# Nanobody design against a Serratia LuxR-type regulator

The target was a LuxR C-terminal-related transcriptional regulator from Serratia.

Target sequence: MDRDHIKITERERDVLICLSFGMDLSNVASFLDIHRKTASYYKNSIMKRLGFRKTALLLEWLRTESARELIYYN

Starting nanobody, numbered sequentially along the chain: QVQLVETGGGLVQTGGSLRLSCKASGRTSSLNSMGWFRQAPGKERDFVAKIVLRIGLTTYADSVKGRFTISRDNASNMVYLLMNNLKPEDTAVYYCAASRTVSLLNTALSRFNYWGQGTQVTVSS

All structures and binding effects here came from computed models of the complex, not from measurements.

## The hydrophobic contacts of CDR2 and CDR3

The first mutant, I55M/L105W/R111Y, ranked far lower than the starting design, which remained the baseline. Binder Ile55 had rested against target Phe21 and Phe31, Leu105 against target Arg13, Ile17 and Tyr72, and Arg111 had formed a salt bridge with target Glu10. The mutant could not be placed reliably on the target. Crowding by tryptophan and loss of the charge pair were both plausible causes.

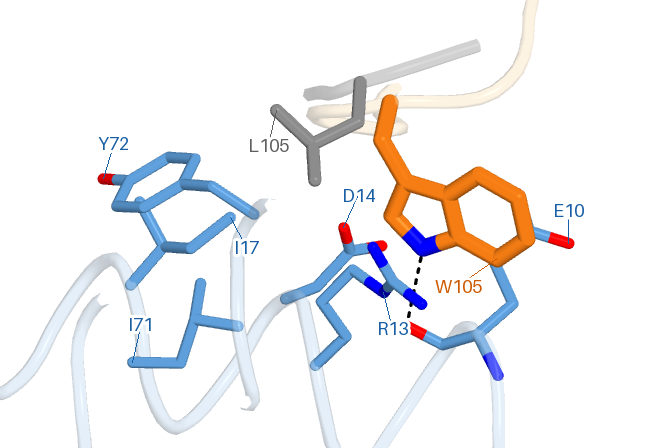
L105W near target Arg13, Ile17 and Tyr72, with the old side chain gray, the new one orange and target residues blue. Throughout, dashed lines are the polar contacts of just the one model drawn; the discussion ignores those that don't recur across predictions.

R54P/L57M/L105P greatly reduced predicted binding and was dropped. Besides removing Leu105, it replaced binder Arg54, which lay against target Phe31, and Leu57, which touched target Ile17, Phe21 and Tyr72. No dependable binding mode emerged. Proline restricts the backbone and lacks an amide hydrogen, so it may have distorted either loop.

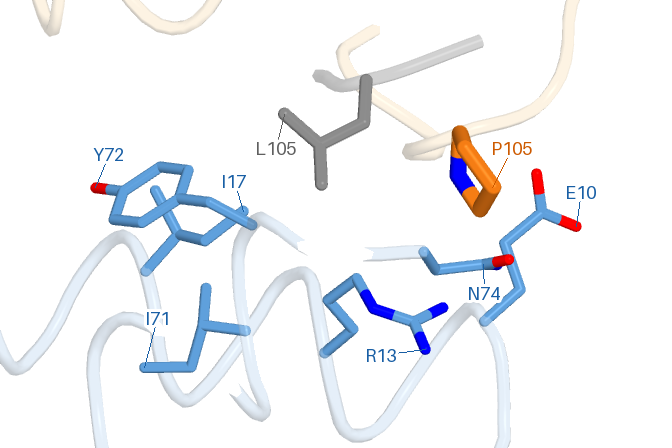
L105P beside target Arg13, Ile17, Ile71 and Tyr72.

I55V/V102E/L105I underperformed badly in silico and was not kept. Binder Val102 had made a nonpolar contact with target Leu32, where a glutamate could be costly to bury. The other swaps shortened one hydrophobic side chain and moved the branch point of another. With the modelled complex uncertain, no single swap could be blamed.

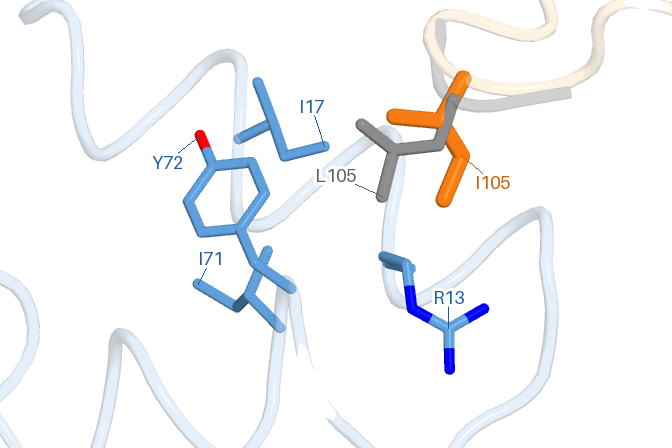
L105I with target Arg13, Ile17, Ile71 and Tyr72.

The combination I55V/L104N/R111H was predicted to be very harmful, so the baseline stood. Binder Leu104 had nestled among target Asp14, Ile17 and Phe31 while its backbone hydrogen-bonded to Asp14. Asparagine is similar in size but polar, and probably suited that largely nonpolar site poorly. Histidine, being mostly neutral, would also be a poor substitute for arginine opposite target Glu10. There was no trustworthy pose in which to check either idea.

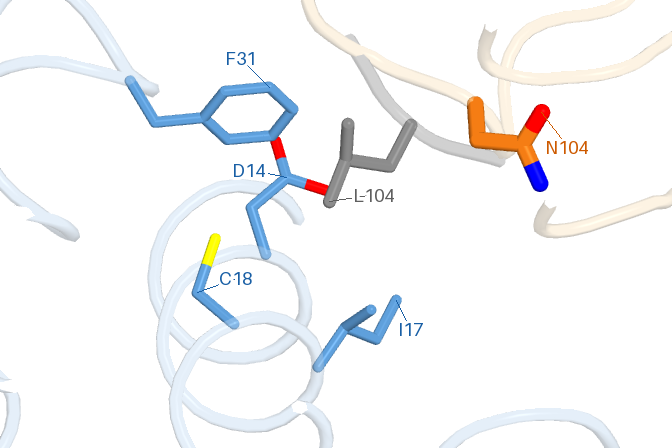
L104N overlaid on the baseline pose, with target Asp14, Ile17, Cys18 and Phe31.

## The CDR3 flank and the patch around target Tyr72

With N113D, predicted binding was essentially unchanged, and the swap was not adopted. Neither asparagine nor aspartate at this CDR3 position kept a steady contact with the target, which probably explains why the added charge mattered so little.

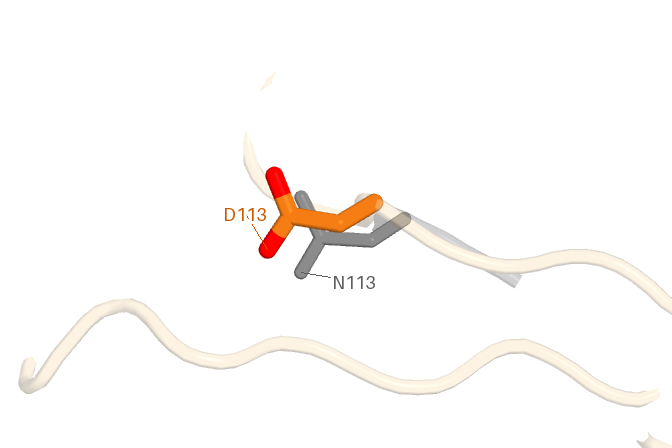
N113D, with no target residue close enough to be drawn.

The single swap L57K ranked far below the baseline and was discarded. Leucine had covered a hydrophobic patch formed by target Ile17, Phe21 and Tyr72, whereas the lysine mutant found no convincing placement. Those residues offer no acidic partner, so stripping water from a charged amine there was likely unfavorable.

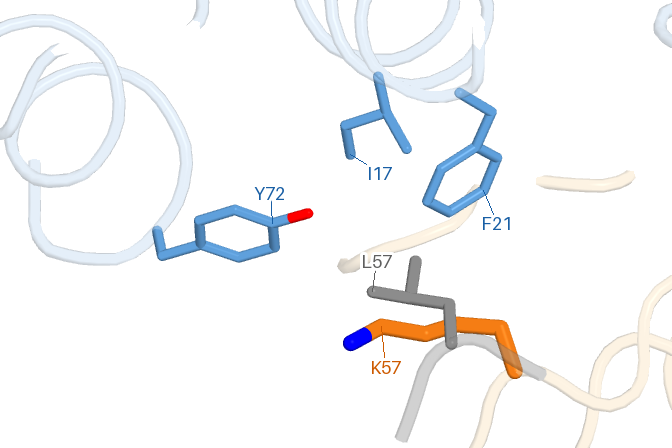
L57K next to target Ile17, Phe21 and Tyr72.

Predicted binding of I55L/L57D/L105A was sharply reduced, leaving the baseline as it was. Aspartate brought a negative charge to the position facing that same patch, and alanine removed most of the side chain that had reached target Arg13, Ile17 and Tyr72. Lost hydrophobic coverage was a reasonable explanation, although the new contacts could not be resolved.

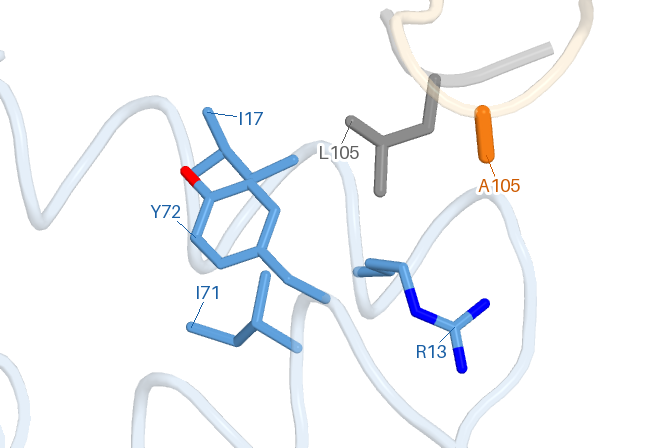
L105A overlaid on the baseline pose, with target Arg13, Ile17, Ile71 and Tyr72.

## Target Glu10 and the surface around Phe31

S103K improved predicted binding and became the new baseline. Binder Ser103 had hydrogen-bonded to target Glu10; the longer lysine lay along that glutamate and formed a salt bridge with it. Meanwhile, the bridge from binder Arg111 to Glu10 disappeared. The glutamate had in effect changed partners, and the gain suggested that charge pairing plus packing from position 103 was the more favorable arrangement.

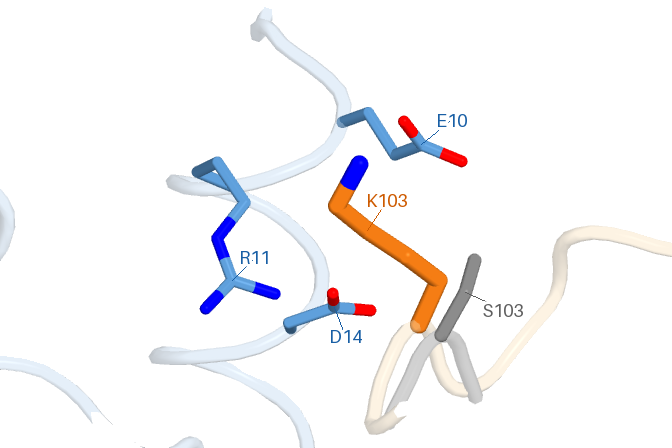
S103K with target Glu10, Arg11 and Asp14.

On the Lys103 baseline, I55L alone ranked far lower and was set aside. Isoleucine had contacted target Phe21 and Phe31, but leucine gave no reliable complex. The two are similarly hydrophobic and differ in where they branch, so this version of the binder seemed sensitive to shape beside the aromatic rings.

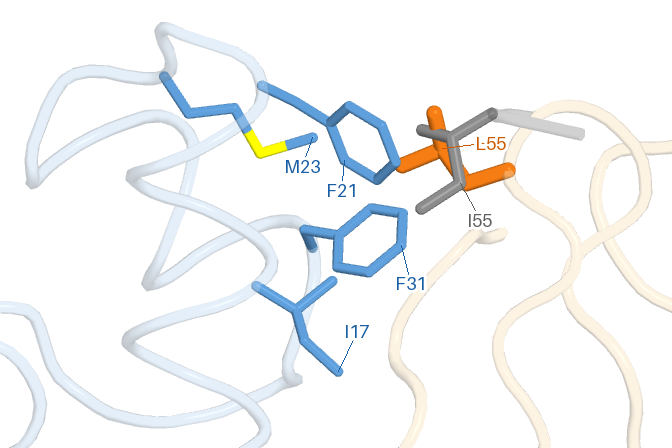
I55L among target Ile17, Phe21, Met23 and Phe31.

L104R underperformed by a wide margin in silico and was rejected. In this baseline, binder Leu104 touched target Asp14, Ile17, Phe31 and Leu32. Arginine might in principle have paired with Asp14, yet no well-defined pose resulted. A long, charged side chain probably fitted poorly among the hydrophobic neighbors.

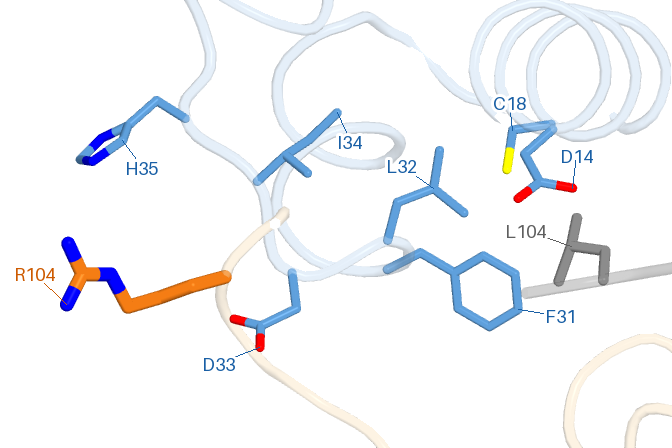
L104R overlaid on the baseline pose, near target Asp14, Cys18, Phe31 and Leu32.

## CDR3 opposite target Glu10, Arg11 and Leu32

T101S/K103S/N113D was predicted to be strongly harmful and was not carried forward. It removed the lysine that bridged to target Glu10, while binder Thr101 and Asn113 had no lasting target contacts to lose. The missing bridge may have contributed. However, the starting design also had Ser103, so the contacts did not fully explain why this mutant lacked a credible pose.

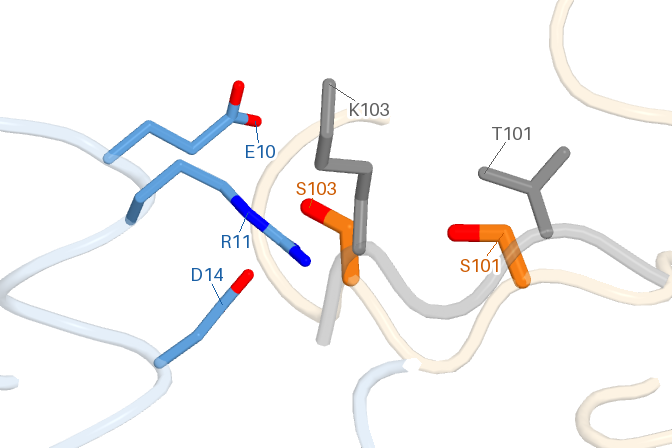
K103S and T101S overlaid on the baseline pose, with target Glu10, Arg11 and Asp14.

V102T outperformed the baseline in silico and was kept alongside Lys103. Valine had simply leaned on target Leu32. Threonine preserved that contact, hydrogen-bonded to the Leu32 backbone, and bonded to target Arg11 through both its side chain and its backbone. It has nearly the shape of valine, with a hydroxyl replacing a methyl, which apparently let it satisfy nearby polar groups without giving up the packing.

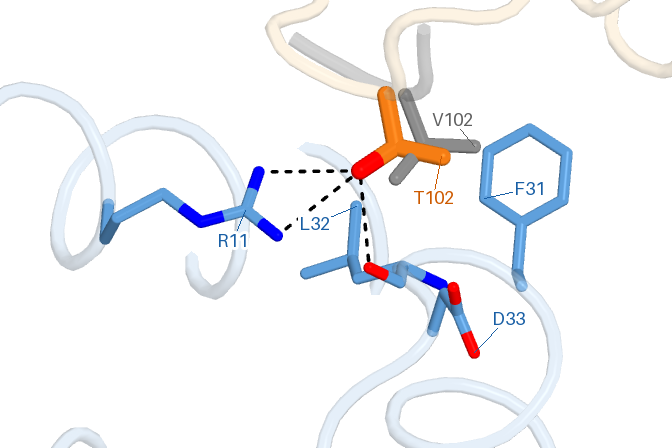
V102T with target Arg11, Phe31, Leu32 and Asp33.

## The loops surrounding target Phe31

I55L, made on the Thr102 baseline, greatly reduced predicted binding, and Ile55 stayed. The contacts with target Phe21 and Phe31 again gave way to an uncertain complex. The new CDR3 hydrogen bonds were seemingly not enough to offset the altered shape in CDR2.

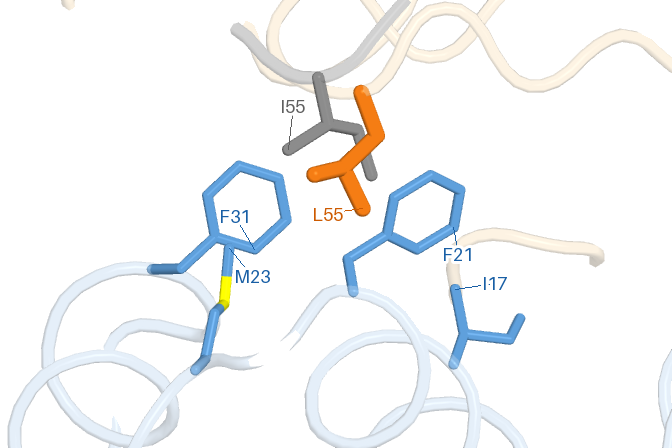
I55L beside target Ile17, Phe21, Met23 and Phe31.

N32F/L104I/L109E ranked higher, and all three swaps entered the baseline. In CDR1, binder Asn32 had only grazed target Phe31, whereas phenylalanine settled against it, pairing two aromatic side chains. Binder Ile104 retained the backbone hydrogen bond to target Asp14 and the same neighbors as leucine. Position 109 made no consistent target contact before or after.

Elsewhere, binder Leu57 lost its contact with target Ile17, and binder Lys103 came close to the like charge of target Arg11. The aromatic contact was a plausible source of the net gain, but this mutant alone could not separate the swaps.

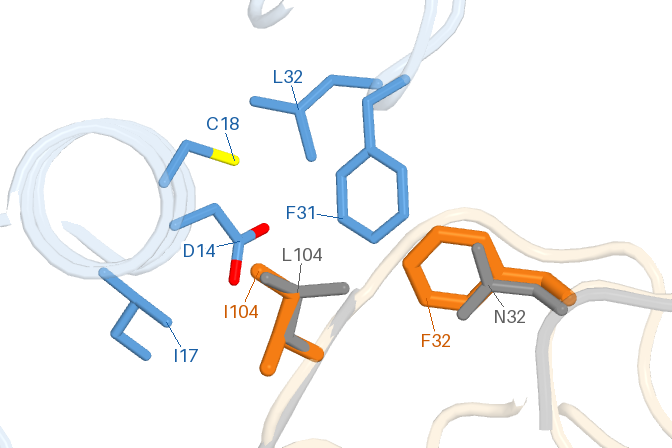
L104I and N32F with target Asp14, Ile17, Cys18, Phe31 and Leu32.

In this new background, I55L was predicted to be harmless, ranking about level with the baseline, which kept Ile55. Leucine now met target Phe21 and Phe31 just as isoleucine did. The reshaped interface around Phe31 may have depended less on the exact form of residue 55. The effect of even a conservative swap thus varied with the rest of the binder.

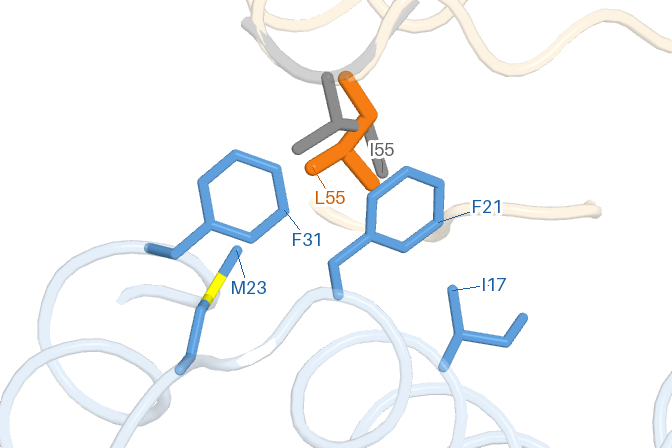
I55L and target Ile17, Phe21, Met23 and Phe31.

The reversion F32N ranked lower, so binder Phe32 was retained. The ring had lain against target Phe31, while the restored asparagine held no steady contact. This isolated position 32 and supported a contribution from its phenylalanine, leaving the separate effects of L104I and L109E unknown.

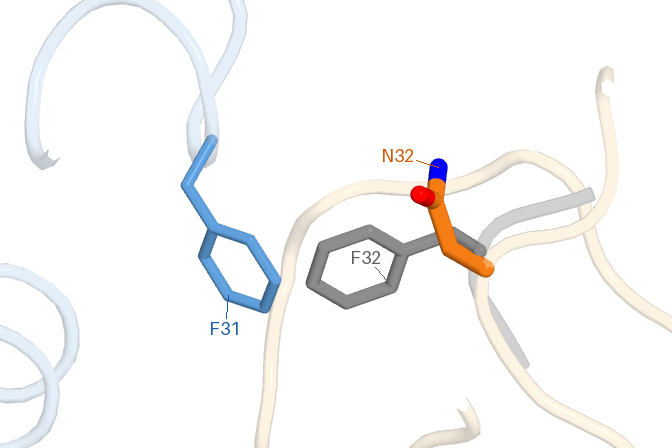
F32N opposite target Phe31.

## The whole interface

The best design carried N32F/V102T/S103K/L104I/L109E. It ranked far higher than the start and had a confidently predicted interface.

Final sequence: QVQLVETGGGLVQTGGSLRLSCKASGRTSSLFSMGWFRQAPGKERDFVAKIVLRIGLTTYADSVKGRFTISRDNASNMVYLLMNNLKPEDTAVYYCAASRTTKILNTAESRFNYWGQGTQVTVSS

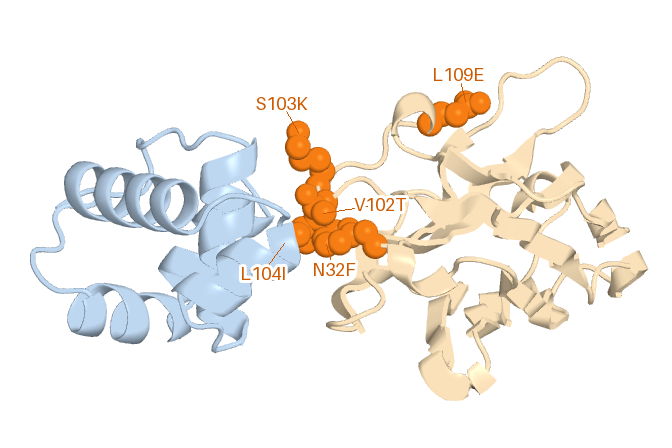
The whole final complex, with the target pale blue, the binder pale orange and side chains that differ from the start as orange spheres.

The predictions favored broad hydrophobic coverage of target Ile17, Phe21, Phe31 and Tyr72. Binder Phe32, Arg54, Ile55 and Ile104 gathered around target Phe31, while binder Leu57 and Leu105 extended the contact to Tyr72. The preferred side chains were an aromatic ring at 32 and branched aliphatic ones at 55, 57, 104 and 105. Isoleucine was the safer choice at 55, and Leu105 was only ever changed together with other residues.

Along the polar edge, the models favored threonine at binder position 102 for target Arg11 and the Leu32 backbone, and lysine at 103 for target Glu10. Hydrogen bonds from binder Asn106 to target Glu10, and from the Ile104 backbone to target Asp14, completed that edge.

The predictions argued against charged side chains at binder positions 57 and 104 and, less directly, against prolines in the contact loops or large size changes at 105. They favored keeping the hydrophobic center intact and placing polar groups where the target offered a partner.